Side-chain edits to a nanobody designed against a bacterial HPt domain-containing protein

A surface that mixes charged and hydrophobic groups poses two problems for a binder: covering the nonpolar side chains, and compensating the polar ones for the water they lose. The largely helical site considered here, on a bacterial HPt domain-containing protein, is such a surface. All structures and binding outcomes below are computed predictions, not measurements.

Target sequence: MPTPDTTSPDRITVSIDRDLEDIVPIFLANRGKDVRTLRESLERKDFETIRMLGHRMKGDGGGYGFHTVSEIGGALELAAGRHDSPAIERLTHQLEDFLARVSVVYR

Starting nanobody sequence: QVQLVESGGGLVQPGGSLRLSCAASGFTFSNYAMNWVRQPPGKGLEWVSGIHPKGKFKTYADSVEGRFTIIRDNDKKMVYLQMTSLKTEDTAVYYCAKDHEEFGFGGGYVEDFDSEGQGTQVTVSS

Predicted starting complex, target first:
């Protein structure tokens, strides 16, 4: 009968260029603000703000090497375009969960 | 106060070249992506090109890719647009624009940027 060892953290490791080390904390803090903006905008049914924020997140995430952020951003943009509130809520939670679990290593 | 001063426009023939300059002041230049946007005669603004705050990545509108090069000099607080193979449809007032967000790197939407300068006129005509 196996005895599992589950002490390993449930983290999402992202490898980022060391030249970006002083930028990354600010970038991630801004994504935390985005979670709040998304929730507030969804409450108001302000899909245009969500679409624009999704578009920026897609580009910024890709540019800095945070591909999960980029994918969530692209999906938010599309969901906002179709006024899909359940998808936006789910994607906002995914972003929040990623930010809580991300662990950055610099190369 | 944020100030962006564009220069280097002029009249050129199709196929010609120009280099636009933008002098920036009033903000921490190296923390913001910089962009070029343009306004063709009788039309709205359209995004042309963007460059990462540290110069690490560059983006271009499809209509200018391969012909235009964006460059920044963070020590001099300058951004440039090197234009080659100019076409009559490149005729526009060109504006330098600062990204809204510190360390943002948006692109493709003019709503993402502040355009503060008077712009510089580029006219491509036979």
């Amino acid at each position: 009968m196996p005895t599992p060892d589950t002490t390993s953290p449930d983290r999402i490791t992202v490898s980022i260029d060391r030249d970006l080390e002083d930028i990354v904390p600010i970038f991630l803090a801004n994504r935390g603000k985005d979670v709040r903006t998304l929730r507030e905008s969804l409450e108001r049914k302000d899909f245009e703000t969500i679409r624009m924020l999704g578009h920026r997140m897609k580009g910024d995430g890709g540019g800095y090497g945070f591909h999960t952020v980029s994918e969530i951003g692209g999906a938010l943009e599309l969901a906002a375009g179709r006024h899909d509130s359940p998808a936006i809520e789910r994607l906002t939670h995914q972003l929040e969960d990623f930010l809580a679990r991300v662990s950055v290593v610099y190369r | 106060q944020v100030q962006l001063v564009e220069s280097g426009g002029g009249l050129v023939q199709p196929g010609g070249s120009l280099r636009l300059s933008c002098a920036a002041s009033g903000f921490t230049f190296s923390n913001y992506a910089m962009n070029w946007v343009r306004q063709p005669p009788g039309k709205g603004l359209e995004w042309v090109s963007g460059i990462h705050p540290k110069g690490k990545f560059k983006t271009y509108a499809d209509s200018v890719e391969g012909r235009f090069t964006i460059i920044r000099d963070n020590d001099k607080k300058m951004v440039y647009l090197q234009m080659t193979s100019l076409k009559t449809e490149d005729t526009a007032v060109y504006y330098c624009a600062k990204d809204h967000e510190e360390f943002g790197f948006g692109g493709g939407y003019v709503e993402d940027f502040d355009s503060e300068g008077q712009g510089t006129q580029v006219t491509v005509s036979s």

Residues are numbered sequentially along each chain, not by an antibody scheme. Each variant is made from, and compared with, the best design so far, called the baseline.

Swapping in Glu101Asp is predicted to leave the nanobody a weaker binder. In the starting design, binder Glu101 hydrogen-bonds to and rests against target Asn30 and forms a salt bridge with target Arg31, although it also lies near the like charge of target Asp60. Aspartate keeps the charge but is one methylene shorter. The variant has no reliable pose, so insufficient reach is only a possible explanation.

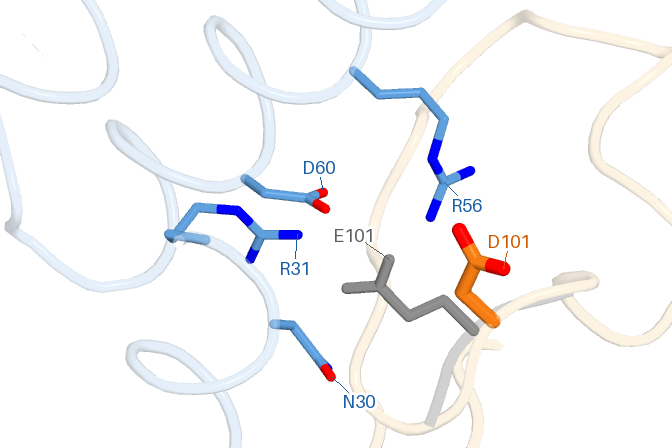
Glu101Asp laid onto the baseline pose, with the old side chain in gray, the new one in orange, and target Asn30, Arg31, Arg56 and Asp60 in blue. Throughout, dashed lines are the polar contacts of just the one model drawn; the text follows the consensus of the predictions, so the two can differ.

The Phe103His variant's predicted affinity is lower than the baseline's. Binder Phe103 lies against target Ile23 and Ile26 and makes a backbone hydrogen bond to target Tyr64. The histidine variant cannot be placed with confidence, but a smaller, more polar ring is plausibly a poorer partner for two isoleucines.

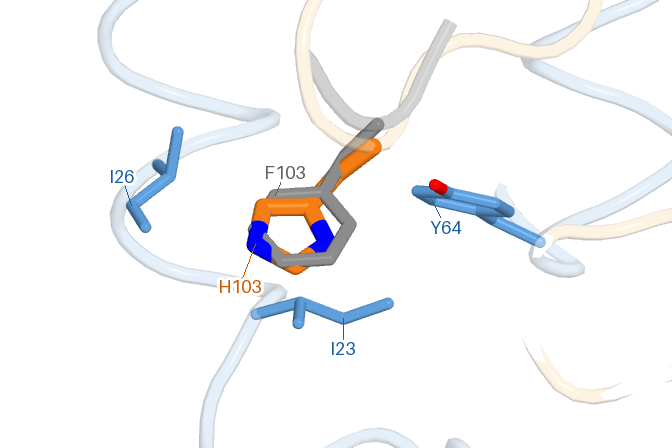
Phe103His, with target Ile23, Ile26 and Tyr64.

The computed effect of Val110Pro on binding is roughly neutral. Neither residue keeps a steady contact with the target, which is consistent with the indifference, and the baseline retains valine.

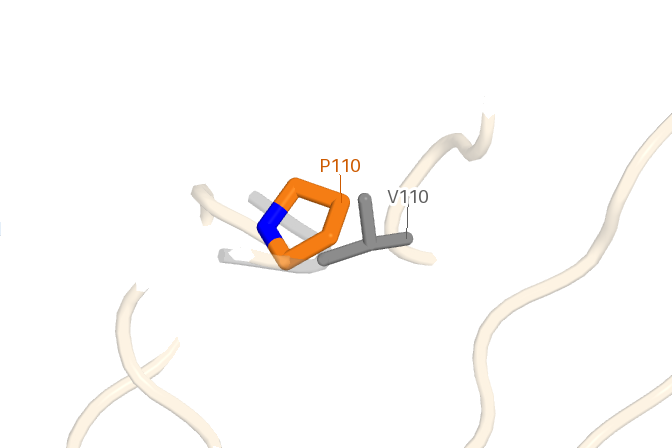
Val110Pro, with no target residue close enough to be drawn.

For the Glu101Ser variant, binding is expected to deteriorate. Serine removes the charge near target Asp60, but it cannot form the salt bridge to target Arg31, and no dependable pose emerges. As with aspartate, the side chain may simply be too short.

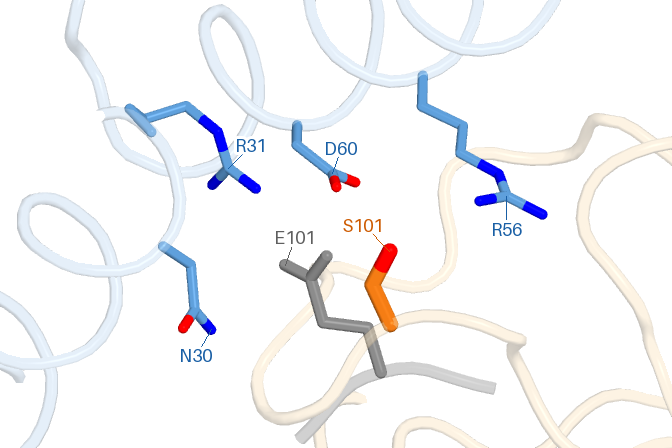
Glu101Ser, with target Asn30, Arg31, Arg56 and Asp60.

Introducing Phe103Leu is predicted to weaken binding. Leucine is hydrophobic, like the target's Ile23 and Ile26, yet the variant's placement is uncertain. This suggests that hydrophobicity alone does not replace the broad, flat ring of phenylalanine.

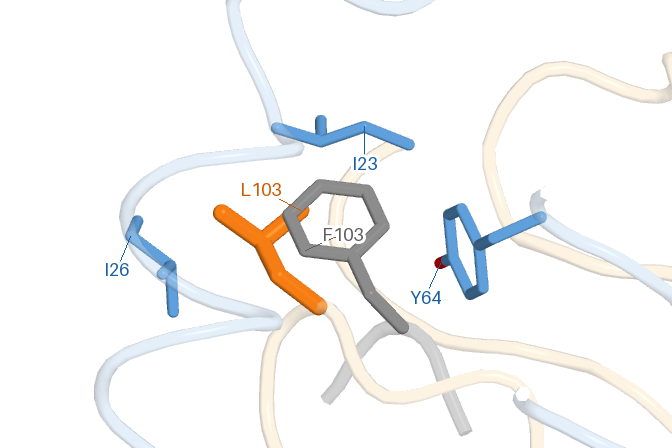
Phe103Leu, with target Ile23, Ile26 and Tyr64.

The modelled affinity of the Phe103Asp variant is far lower than that of the baseline. Again there is no trustworthy pose from which to read contacts. A likely cause is that aspartate both gives up the ring's packing and brings a strongly hydrated charge to a nonpolar patch.

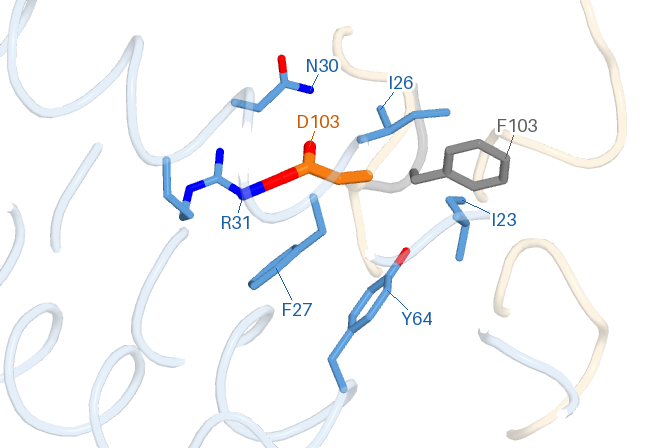
Phe103Asp, with target Ile23, Ile26, Phe27, Asn30, Arg31 and Tyr64.

Lys56Thr has an approximately neutral effect on predicted binding. Binder Lys56 leans on target Leu20, whereas threonine makes no lasting contact. The lysine's packing therefore seems to contribute little, and the starting design remains the baseline.

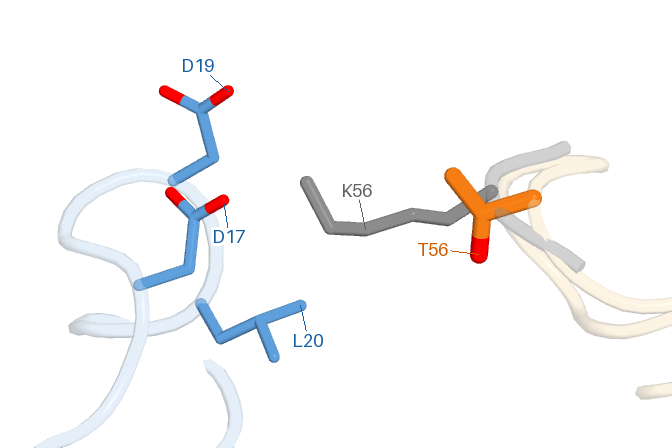
Lys56Thr, with target Asp17, Asp19 and Leu20.

For the Lys56Arg variant, binding is predicted to improve. Arginine preserves the contact with target Leu20 and adds a salt bridge to target Asp17, a strand residue. Because the charge is unchanged, the gain probably reflects the longer reach and multiple hydrogen-bond donors of the guanidinium group. This variant becomes the baseline.

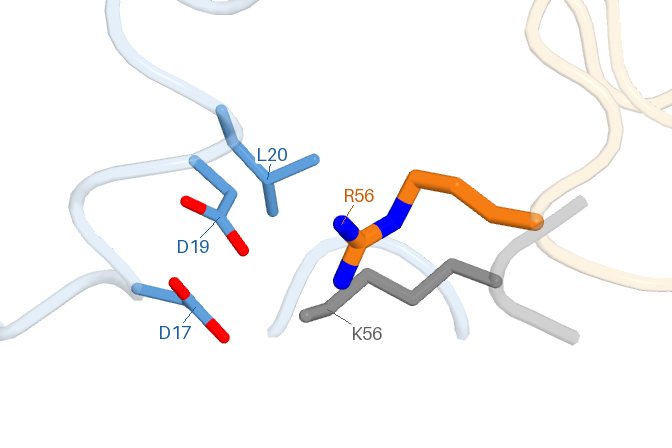
Lys56Arg, with target Asp17, Asp19 and Leu20.

Swapping in Pro53Ile is expected to make the nanobody a stronger binder. Proline has no steady target contact, while isoleucine packs against target Ile23, extending the hydrophobic cover provided by binder Phe103. Nearby, binder Lys54 gains a salt bridge to target Asp22, and binder Phe57 settles against target Asp17 and Asp19. Binder Arg56 leaves target Leu20, and binder Glu101 loses both its packing with target Asn30 and a like-charge approach to target Asp34. The benefit may come from the new packing, from releasing proline's backbone constraint, or from both. The edit is carried forward.

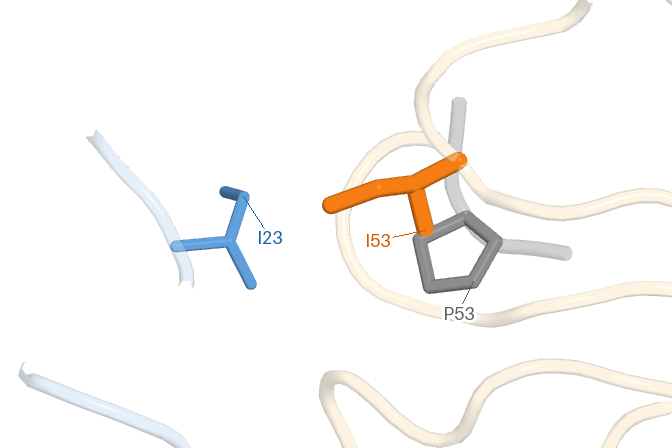
Pro53Ile, with target Ile23.

The Glu101Trp variant's computed affinity is higher than the baseline's. Glutamate at this stage forms salt bridges with target Arg31 and Arg56 but remains close to target Asp60. Tryptophan exchanges these interactions for packing against Met52, Leu53 and Arg56 on a target helix. Binder Tyr109 also trades its packing against target His55 for a backbone hydrogen bond, and both hydrogen-bonds to and packs against target Asp60, where binder Phe105 loses its packing. Burying a large ring while removing a repulsion apparently outweighs the lost salt bridges. Trp101 joins the baseline.

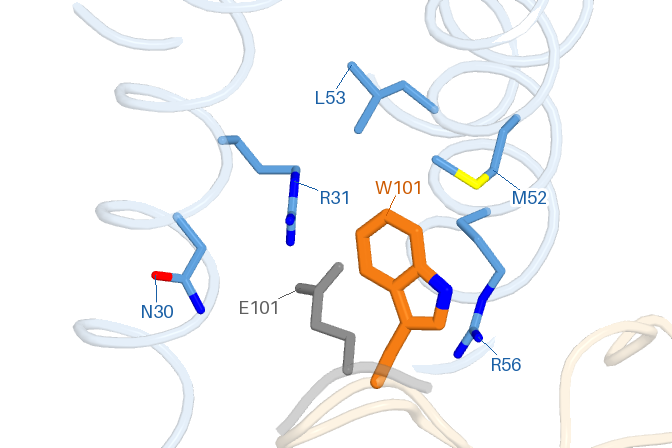
Glu101Trp, with target Asn30, Arg31, Met52, Leu53 and Arg56.

The predicted effect of Arg56Gln on binding is strongly detrimental. Binder Arg56 now forms salt bridges with both target Asp17 and Asp19, whereas neutral glutamine only grazes Asp19. Losing the charge was tolerated in Lys56Thr, presumably because that lysine had no salt bridge to lose.

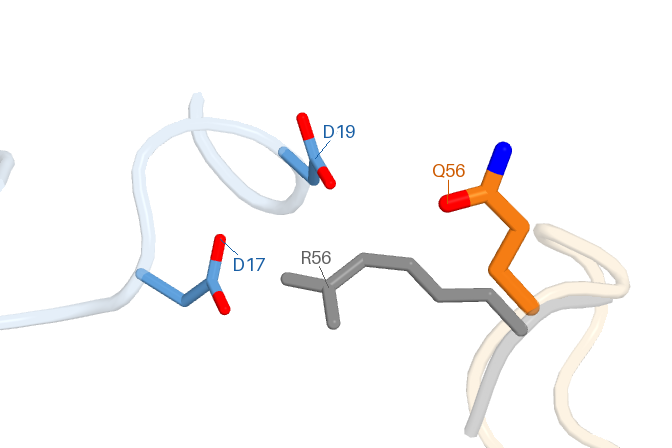
Arg56Gln in the binder, with target Asp17 and Asp19.

For the His52Leu variant, modelled binding deteriorates sharply. Binder His52 both hydrogen-bonds to and lies against target Tyr64. Leucine, whose side chain cannot hydrogen-bond, contacts target Ile23 instead. Salt bridges also disappear between binder Lys54 and target Asp22, binder Arg56 and target Asp17, and binder Asp99 and target Arg56, despite some new contacts elsewhere. The histidine may thus help hold the wider interface in register.

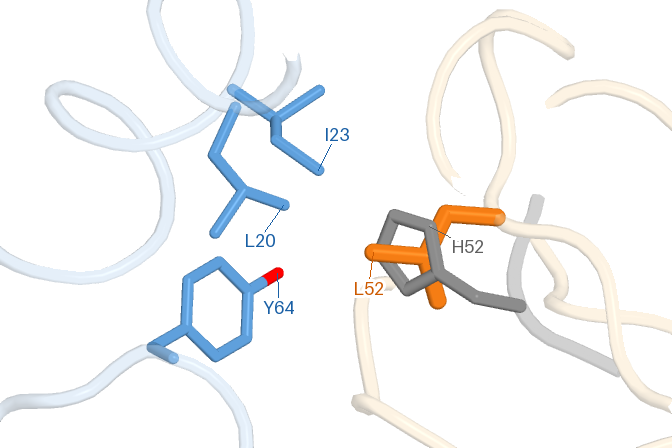
His52Leu, with target Leu20, Ile23 and Tyr64.

Introducing Gly104Ser is predicted to give a weaker binder. Glycine only brushes target Arg56, Asp60 and Tyr64, and serine adds a hydrogen bond to Asp60. However, binder Tyr109 loses its hydrogen bonds to target His55 and Asp60, returning to packing against His55, and binder Trp101 loses target Leu53. The new bond seems to come at the expense of a better arrangement of its neighbors.

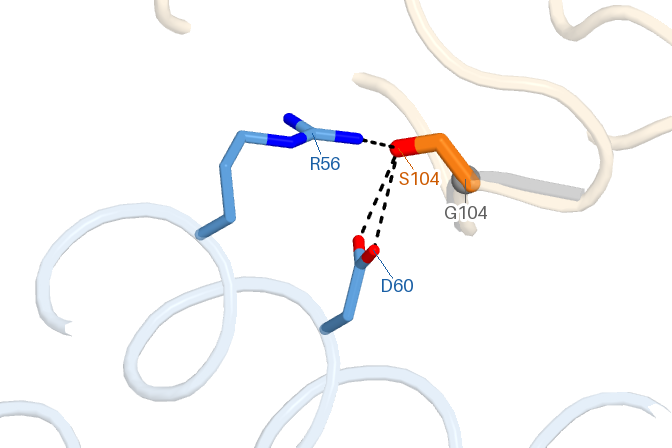
Gly104Ser, with target Arg56 and Asp60.

The expected affinity of the Trp101Asp variant is lower than that of the baseline. Aspartate forms a salt bridge with target Arg56 but gives up tryptophan's packing on that helix. Although binder His100 gains contacts with the same arginine, binder Asp99 loses its salt bridge to it and approaches target Asp60, and the hydrogen bonds from binder Tyr109 to target His55 and Asp60 are lost. Together with the earlier edits here, this suggests that size matters more than negative charge.

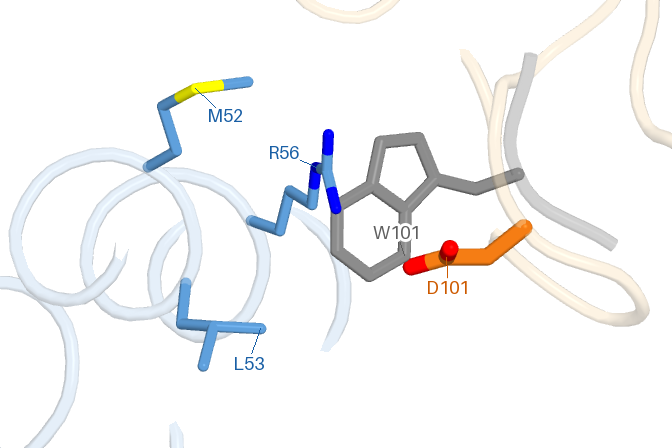
Trp101Asp, with target Met52, Leu53 and Arg56.

Phe57Ser has a severely detrimental effect on computed binding. Binder Phe57 covers target Asp17, Asp19 and Leu20, while serine holds no consistent contact. Binder Tyr109 also loses its hydrogen bonds to target His55 and Asp60 and its packing with target Gly59, so removing the ring appears to disturb more than its own surroundings.

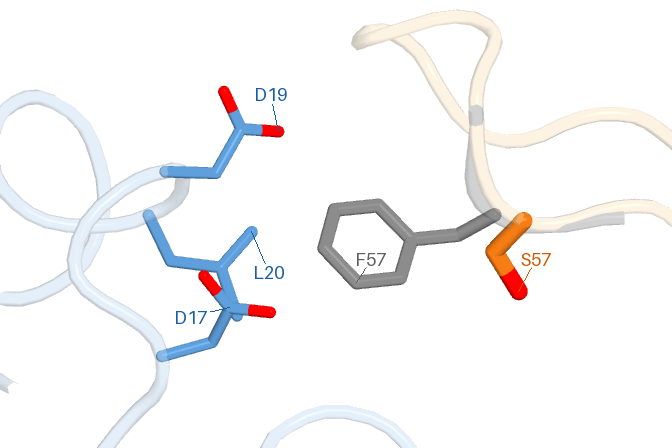
Phe57Ser, with target Asp17, Asp19 and Leu20.

For the Phe103Ile variant, binding is predicted to deteriorate. Isoleucine retains the packing with target Ile23 and Ile26 and the backbone hydrogen bond to target Tyr64, so its own contacts do not explain the result. Elsewhere, binder Asp112 gains contacts with target His55 and Arg56, but binder Trp101 loses target Leu53 and binder Tyr109 loses its hydrogen bonds to target His55 and Asp60. The branched side chain may seat the loop differently.

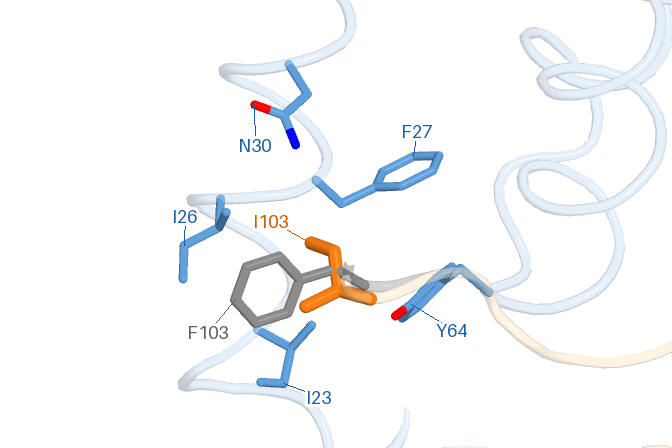
Phe103Ile, with target Ile23, Ile26, Phe27, Asn30 and Tyr64.

The best design overall is Pro53Ile/Lys56Arg/Glu101Trp. It is predicted to bind far better than the starting nanobody, and its interface is modelled with confidence.

Final sequence: QVQLVESGGGLVQPGGSLRLSCAASGFTFSNYAMNWVRQPPGKGLEWVSGIHIKGRFKTYADSVEGRFTIIRDNDKKMVYLQMTSLKTEDTAVYYCAKDHWEFGFGGGYVEDFDSEGQGTQVTVSS

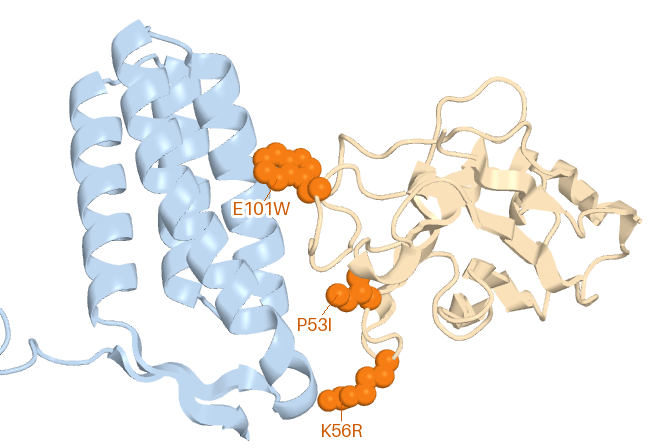
The final complex, with the target in pale blue, the binder in pale orange, and the side chains changed by Pro53Ile/Lys56Arg/Glu101Trp as orange spheres.

Against this target, the predictions favor large nonpolar side chains flanked by well-matched charges. Binder Ile53 and Phe103 cover the patch formed by target Ile23 and Ile26, Trp101 lies on target Met52, Leu53 and Arg56, and Phe57 covers target Leu20 and the neighboring aspartates. Binder His52 supplies a hydrogen-bonding ring for target Tyr64. The target's acidic Asp17, Asp19 and Asp22 are met by arginine at binder position 56 and lysine at 54, while target Arg56 pairs with binder Asp99 and Asp112, and target His55 and Asp60 hydrogen-bond with binder Tyr109. The roles of binder positions 54, 99, 109 and 112 rest on modelled contacts alone, since none is edited.

The predictions disfavor short polar side chains at binder positions 57 and 101, glutamine in place of the salt-bridging Arg56, leucine at 52 and serine in place of Gly104. They also disfavor every replacement tried for binder Phe103, above all the negatively charged one.